Target: phosphate-specific transport system accessory protein PhoU, from an Actinomycetes bacterium: MRSVFQDELDNVSQSLVDLTAMVATSMQNATTSILTSDLKLAEEVIASDEKIDEIQHDSDSRVIDIIARQQPVASDLRALVTALRIGSDLERMGDLAHHVAKIARLRHPNAAIPAELVEIVHAMGDAAVRITQKTGVVIATRDTEMALEVERDDDEMDALHRKLISALIEPTWKYGIETAIDLTLLGRYYERYADHAVSVSRRVYFLVTGKFAS
Starting binder, a 66-residue minibinder: HSEREQLLKILKQIVKLAIKKFGSSSWNKFRKDLRRKFRKGDHPRSDDDLFDLFEDIREFVRWIEK

Computed backbone of the complex, before any changes:
């Protein structure tokens, strides 16, 4: 009888969905904090990273406990190992949102983002939140079509990142060294964030189909 | 062109701005400190190494401006 095991597996999946929602909220708030120079919001995001880490560690401990007690067979073991890897990707995404908020805190009370680049950064934040929300749906439903959509959504982030980099390499850059470095790092954080969301979706796609998404 | 080539252009521009703003003496001291932290002959080999260098330069700028 595997009904207790199925309940535990469902609880792990729900924990990852909940963690995805927390990570999306962190990135939304981090983006808002840097666009509006909101120190209090930035500090709230930075403080929330400890809770995300705790939840991810608790999820990992639960998965390991299930493996030790239930001795799952091949496909069930594969699902549990996948959950560990998804949890790791989600924790890294939370850390990247934390780093966005750290730039906001570092630059406060000055704006971190030059006015002419606000639209690009706003779009990067919107793309990051959308991709995270889809990632949560992919985890919850194992929808392989939506998993492939996440990869297409990453193309939008890549395009936005290239736009940001193009502005930074202009020989007429006029915003100084601090802003140049901060925007270079900011672009990296959003790009890596989306890469981890793609990694989650690829793991679910492989779990369901036995094939790597191309 | 490759993202690495674009990042190296940004780095070159940042170094020029750092020398202009802080003087070559302060910049060269920072470069020596970086070399002391890394084994002789070490240089960025990956995009992650390059972003670590951007972070190190950001900390130097923060430190020197206090």
């Amino acid at each position: 009888m595997r009904s207790v095991f199925q309940d535990e597996l469902d609880n792990v999946s729900q924990s990852l969905v909940d963690l995805t929602a927390m990570v999306a909220t962190s990135m939304q708030n981090a983006t808002t904090s840097i666009l509006t120079s909101d120190l209090k919001l930035a500090e709230e995001v930075i403080a929330s990273d400890e809770k995300i880490d705790e939840i991810q560690h608790d999820s990992d401990s639960r998965v390991i406990d299930i493996i030790a007690r239930q001795q799952p067979v091949a496909s069930d073991l594969r699902a549990l190992v996948t959950a560990l890897r998804i949890g790791s990707d989600l924790e890294r995404m939370g850390d990247l949102a934390h780093h966005v908020a750290k730039i906001a805190r570092l630059r406060h009370p000055n704006a971190a983002i030059p006015a002419e680049l606000v639209e690009i950064v706003h779009a990067m934040g919107d793309a990051a939140v959308r991709i995270t929300q889809k990632t949560g749906v992919v985890i919850a439903t194992r929808d392989t079509e939506m998993a492939l959509e996440v990869e297409r959504d990453d193309d939008e982030m890549d395009a936005l990142h290239r736009k940001l980099i193009s502005a930074l390499i202009e020989p007429t850059w006029k915003y100084g060294i601090e802003t140049a470095i901060d925007l270079t790092l900011l672009g990296r954080y959003y790009e890596r964030y989306a890469d981890h969301a793609v990694s989650v979706s690829r793991r679910v796609y492989f779990l369901v189909t036995g094939k790597f998404a191309s | 062109h490759s993202e690495r080539e674009q990042l190296l252009k940004i780095l070159k521009q940042i170094v020029k701005l750092a020398i202009k703003k802080f003087g070559s003496s302060s910049w060269n001291k920072f470069r020596k400190d970086l070399r002391r932290k890394f084994r002789k002959g070490d240089h960025p080999r990956s995009d992650d190494d390059l972003f670590d260098l951007f972070e190190d330069i950001r900390e130097f700028v923060r430190w020197i401006e206090k």
All structures and outcomes below are computed, not measured; no experiment has yet checked any of these effects.

## Variant 1: R58Y and V61Y

Now, when it comes to R58Y with V61Y, binding to the target was predicted to get far worse. Both positions lie on the binder's third helix. Arg58 had formed a salt bridge with the target's Asp182 and packed against Leu106, Glu178 and Ile181, while Val61 had rested on the target's Ile177 and Glu178. With two tyrosines there, the model found no placement it could trust, so no new contacts can be read. Loss of the positive charge facing Asp182 may have contributed, but the pair was not separated. The running best remained the starting design.

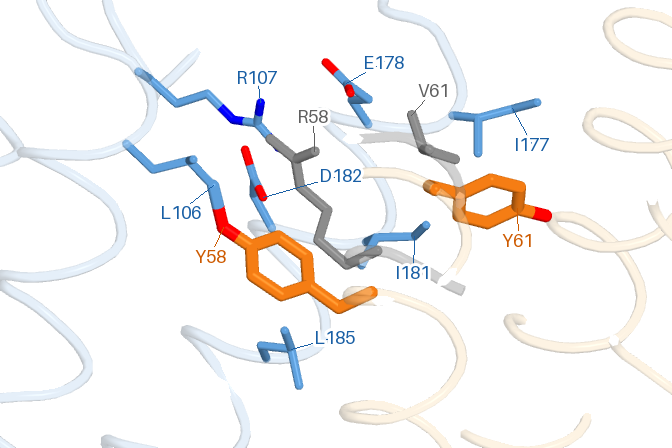
R58Y and V61Y near the target's Leu106, Arg107, Ile177, Glu178, Ile181, Asp182 and Leu185, with the old side chains in gray, the new ones in orange and the target's residues in blue. Dashes in these pictures mark polar contacts in a single prediction; the text follows the consensus of the predictions, so the two can differ.

## Variant 2: E3K and Q13R

Entry for E3K with Q13R; relative to the running best, binding was predicted to improve. Both positions are on the binder's first helix. Glu3 had sat near the target's Glu191, two negative charges side by side. Lys3 instead made salt bridges with the target's Asp158 and Glu191 and a hydrogen bond to His161, although it also came near the positive Arg162. Gln13 had made only marginal contact; Arg13 hydrogen-bonded to the backbone of the target's Leu168, Ile169 and Glu170 and packed on Trp173. Relief of the charge clash at position 3 is a plausible contributor, but the two changes came together. Both were carried forward.

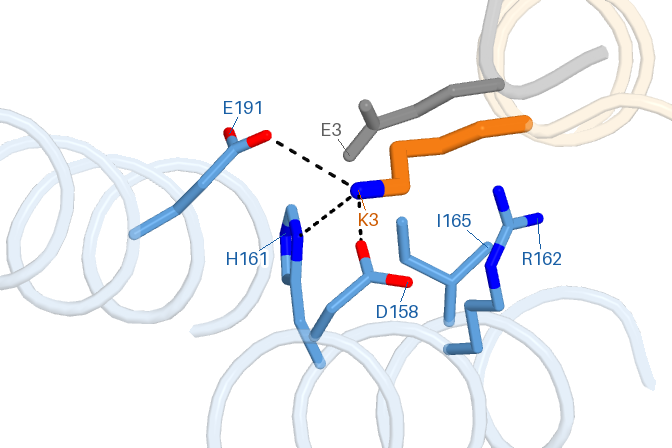
E3K near the target's Asp158, His161, Arg162, Ile165 and Glu191.

## Variant 3: K21Q and R58I

Entry type: variant. Change: K21Q with R58I. Predicted verdict: strongly destabilizing for binding. Lys21, toward the end of the binder's first helix, had formed a salt bridge with the target's Glu178, and Arg58 had done the same with Asp182. Both replacements were uncharged, and again the model could not settle on a dependable pose. Losing two positive charges opposite acidic target residues probably hurt, though the share of each change is unknown. Neither was kept.

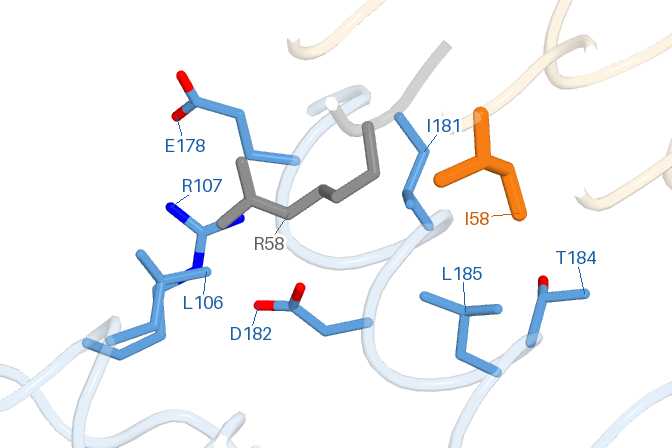
R58I near the target's Leu106, Arg107, Glu178, Ile181, Asp182, Thr184, Leu185 and Arg188.

## Variant 4: L17W and F51Q

The L17W and F51Q variant was predicted to bind the target far less tightly than the running best. Trp17, on the binder's first helix, still packed on the target's Ile177 and added Glu178. Gln51, on the third helix, gained hydrogen bonds to the target's Arg188 and Arg192 but gave up the contact Phe51 had made with Thr184. Elsewhere, the salt bridge from the binder's Lys21 to Glu178 disappeared. That lost charge pair may be part of the cost, but the data cannot say which change caused it. Leu17 and Phe51 stayed.

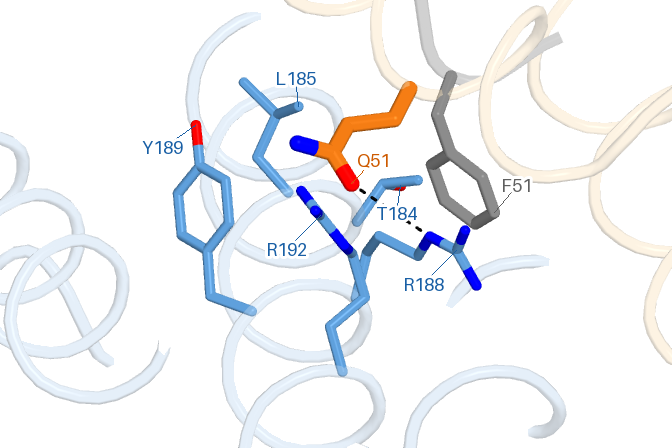
F51Q near the target's Thr184, Leu185, Arg188, Tyr189 and Arg192.

## Variant 5: K3I

Now, when it comes to K3I, binding to the target was predicted to stay about where it was. Ile3 lost the salt bridges to the target's Asp158 and Glu191 and the hydrogen bond to His161, yet still packed on His161 and Ile165. The hydrophobic contact may have made up for the missing charge. This tested the lysine alone, and suggested that a positive charge was not essential here. The running best kept Lys3.

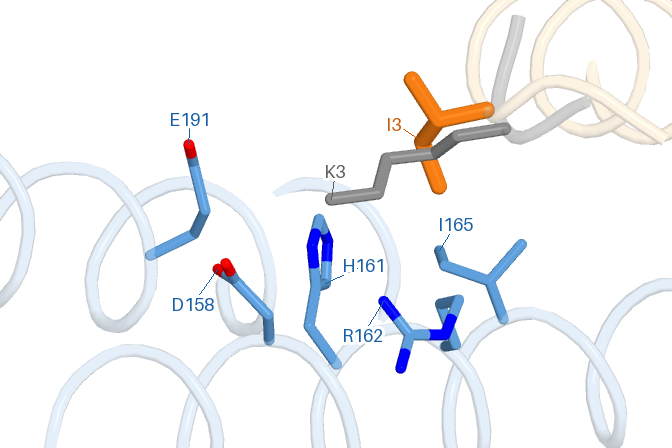
K3I near the target's Asp158, His161, Arg162, Ile165 and Glu191.

## Variant 6: R58E and V61P

Entry for R58E with V61P; relative to the running best, binding was predicted to deteriorate sharply. Glu58 put a negative charge where Arg58 had paired with the target's Asp182, and Pro61 replaced a valine that had packed on Ile177 and Glu178. Proline tends to disrupt helices, and position 61 is within one. Either effect could have contributed, and no trustworthy pose emerged to help choose between them. Both changes were dropped.

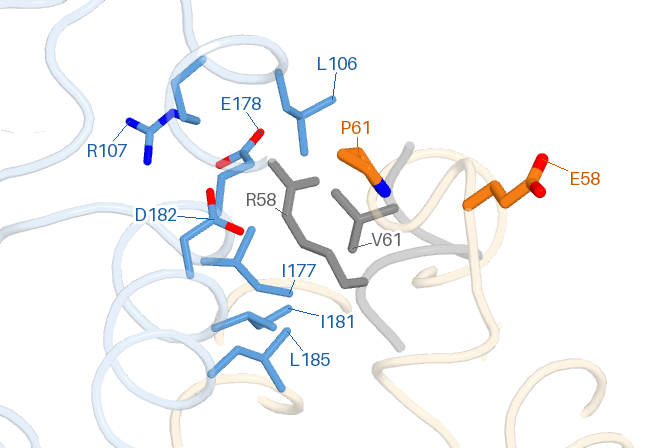
R58E and V61P, laid onto the earlier design's pose, near the target's Leu106, Arg107, Ile177, Glu178, Ile181, Asp182 and Leu185.

## Variant 7: Q6M

Entry type: variant. Change: Q6M. Predicted verdict: stabilizing for binding. Position 6 is on the binder's first helix, where Gln6 had packed on the target's Ile165 and Ile169. Met6 kept both contacts and added Arg162 and Ser166. A nonpolar side chain probably suited the two isoleucines better than a polar amide did. As the only change, Q6M can be given the credit, and it joined the running best.

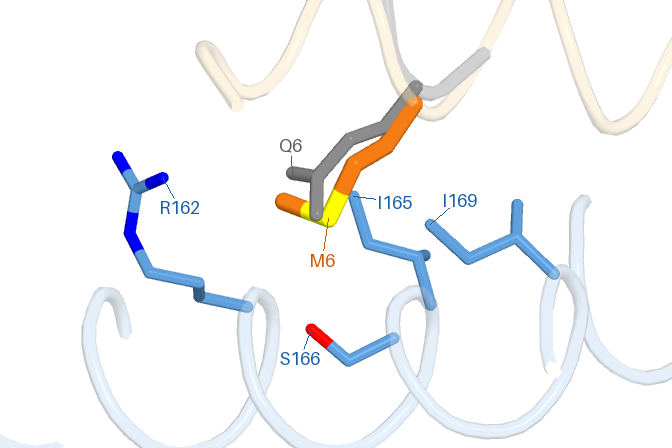
Q6M near the target's Arg162, Ile165, Ser166 and Ile169.

## Variant 8: K3Q and F54Y

The K3Q and F54Y variant was predicted to bind the target far less tightly than the running best. Gln3 kept the hydrogen bond to the target's His161 but lost the salt bridges and the packing on His161 and Ile165. On the third helix, Tyr54 still packed on the target's Thr184 and also reached Leu185. Elsewhere, the binder's Lys21 lost its salt bridge with Glu178. Glutamine offered neither lysine's charge nor isoleucine's greasy surface, which may have mattered, but the part played by F54Y remains open. Lys3 and Phe54 were retained.

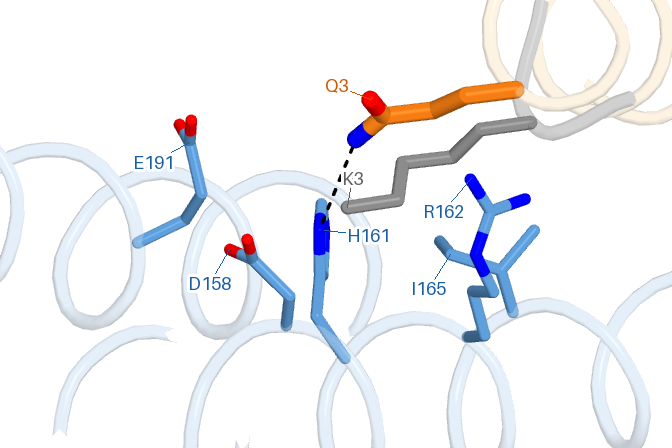
K3Q near the target's Asp158, His161, Arg162, Ile165 and Glu191.

## Variant 9: R13L

Now, when it comes to R13L, binding to the target was predicted to stay roughly level. Leu13 gave up the hydrogen bonds to the backbone of the target's Leu168 and Glu170, and the packing on Ile169, but held on to Trp173. Contact between a nonpolar leucine and the aromatic tryptophan may have offset the lost polar contacts. The arginine therefore looked replaceable, though it stayed in the running best.

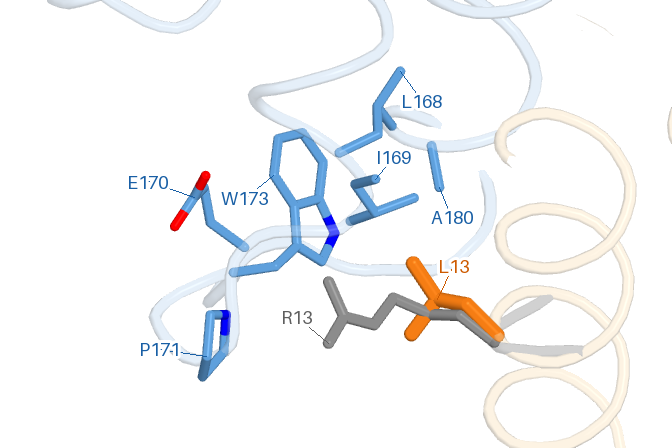
R13L near the target's Leu168, Ile169, Glu170, Pro171, Trp173 and Ala180.

## Variant 10: E55A and R58Y

Entry for E55A with R58Y; relative to the running best, binding was predicted to deteriorate greatly. Glu55, on the binder's third helix, had packed on the target's Leu185. Arg58 had held its salt bridge with Asp182 and touched Glu178, Ile181 and Leu185. The model gave no reliable pose for the pair. Tyrosine's lack of a positive charge is again a reasonable suspect, but this variant alone could not clear E55A. Neither change was adopted.

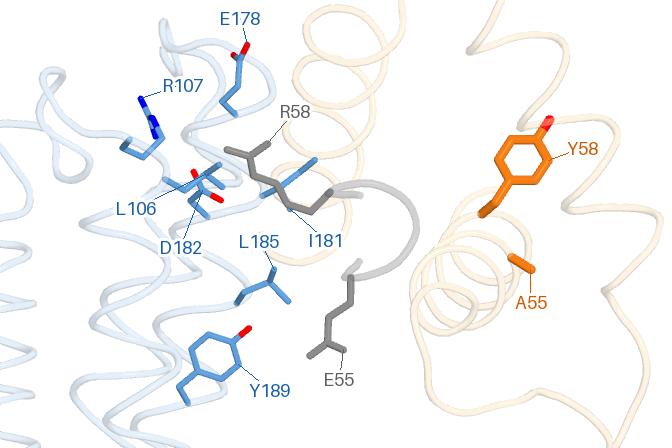
R58Y and E55A, laid onto the earlier design's pose, near the target's Leu106, Arg107, Glu178, Ile181, Asp182, Leu185 and Tyr189.

## Variant 11: M6E and F54M

Entry type: variant. Change: M6E with F54M. Predicted verdict: strongly destabilizing for binding. Glu6 still lay against the target's Ile165 and Ile169 but lost Arg162 and Ser166. Met54 kept Phe54's contact with the target's Thr184. Nearby, the binder's Lys3 lost its contacts with His161. A charged side chain against two isoleucines is a likely liability, although F54M may have added to the cost. Met6 and Phe54 stayed in place.

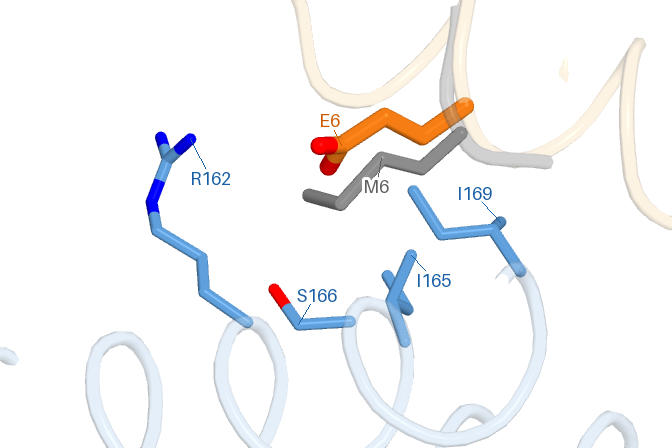
M6E near the target's Arg162, Ile165, Ser166 and Ile169.

## Variant 12: R62I

The R62I variant was predicted to bind the target more tightly than the running best. Arg62, near the end of the binder's third helix, had made little contact with the target's Leu106; Ile62 packed on it. The binder's Arg58 also shifted, gaining a hydrogen bond to the target's Tyr189 while losing its packing on Glu178 and Asp182. Matching a nonpolar side chain to Leu106 is the simplest explanation. This single change was carried forward.

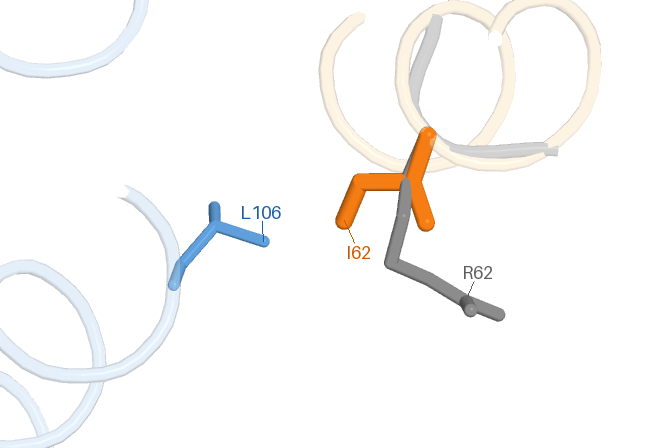
R62I near the target's Leu106.

## Variant 13: E65K

Now, when it comes to E65K, binding to the target was predicted to get worse. Glu65, at the end of the binder's third helix, had sat close to the target's Glu178, an apparent charge clash. Lys65 turned that into a salt bridge, and the binder's Glu55 gained a hydrogen bond to the target's Tyr189. The contacts do not explain the decline. Glu65 was kept.

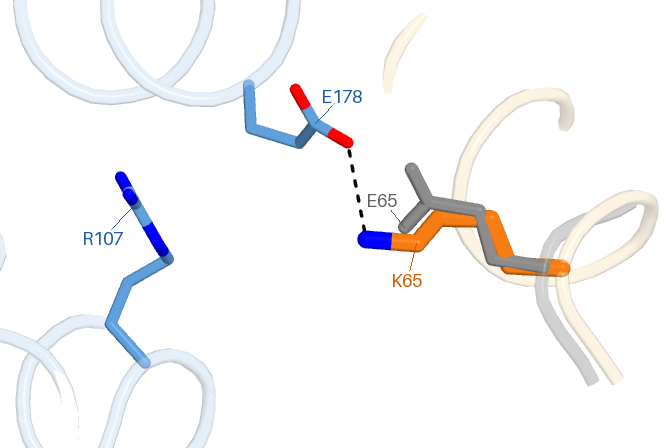
E65K near the target's Arg107 and Glu178.

## Variant 14: H1M

Entry for H1M; relative to the running best, binding was predicted to persist essentially unchanged. His1, in the loop before the binder's first helix, had only brushed the target's Arg162. Met1 packed on Ile169 instead, a sensible nonpolar match, but a contact at the chain's end may add little. The running best kept His1.

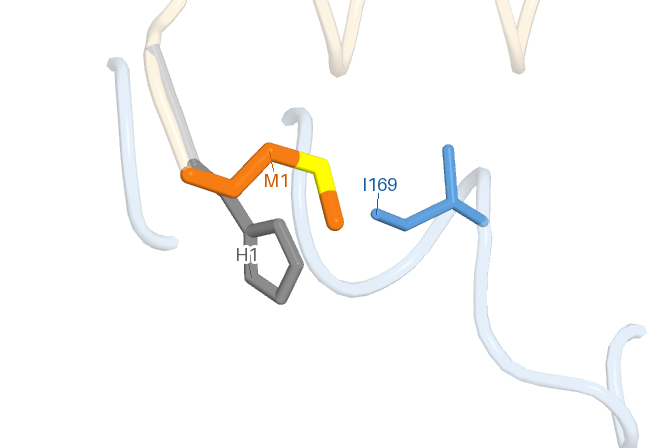
H1M near the target's Ile169.

## Variant 15: K32R and E55A

Entry type: variant. Change: K32R with E55A. Predicted verdict: about neutral for binding. Position 32, on the binder's second helix, had no steady target contact with either side chain. Ala55 mostly lost Glu55's packing on the target's Leu185, as expected of a smaller side chain. The binder's Arg58 also lost its hydrogen bond to Tyr189 but regained packing on Glu178 and Asp182. Neither change was adopted.

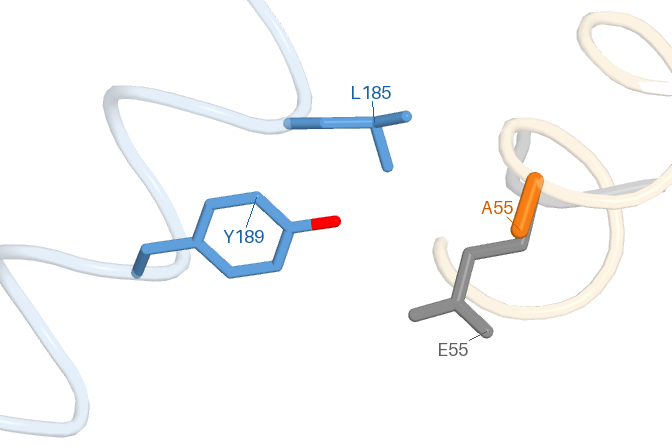
E55A near the target's Leu185 and Tyr189.

## Variant 16: I10V

The I10V variant was predicted to bind the target about as well as the running best. On the binder's first helix, Val10 lost the target's Ile165 but kept Leu168 and Ile169 and added Thr184. Both side chains are nonpolar, which probably explains the small effect. Ile10 remained.

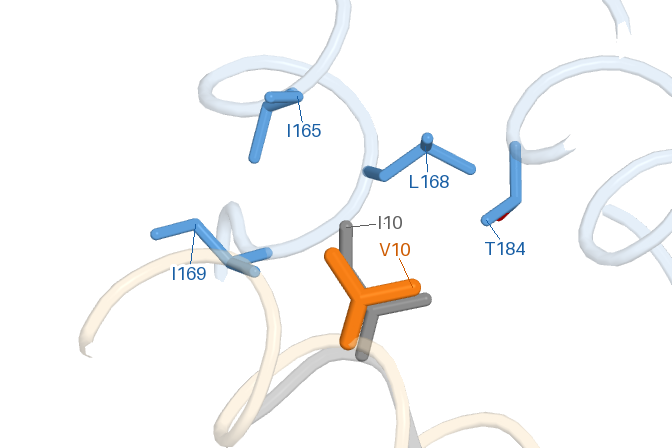
I10V near the target's Ile165, Leu168, Ile169 and Thr184.

## The final design

The overall best was the design reached with R62I, carrying E3K, Q6M, Q13R and R62I. It was predicted to bind far more tightly than the starting design, and its interface was modelled with confidence.

Final binder: HSKREMLLKILKRIVKLAIKKFGSSSWNKFRKDLRRKFRKGDHPRSDDDLFDLFEDIREFVIWIEK

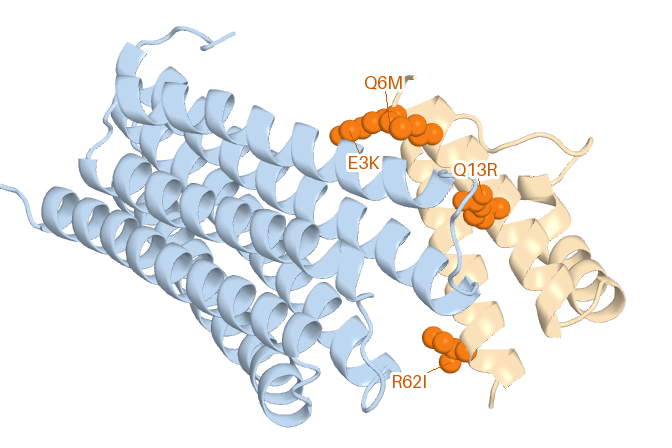
The whole final complex, with the target in pale blue, the binder in pale orange and the side chains that differ from the start as orange spheres.

## What this target wants from a binder

The predictions favored two binder helices, the first and third, lined with nonpolar side chains against the target's isoleucines and leucines. Position 6 gave the clearest case: methionine beat glutamine, and glutamate fared badly, though alongside F54M. Position 10 accepted isoleucine or valine, and position 62 preferred isoleucine to arginine, facing Leu106.

Charge mattered in places. At position 3, lysine and isoleucine scored alike, so avoiding glutamate near Glu191 may matter more than adding a positive charge. Arg58 is best left alone: tyrosine, isoleucine and glutamate all coincided with large predicted losses, though always with a second change. Lys21, facing Glu178, also deserves caution, as its only replacement came with R58I.

Position 13 tolerated arginine or leucine, and position 55 tolerated alanine when paired with K32R. Phe51, Phe54, Leu17 and Val61 are sensible to keep, but their replacements were never tested alone. Finally, E65K is a warning: a new salt bridge did not guarantee better predicted binding.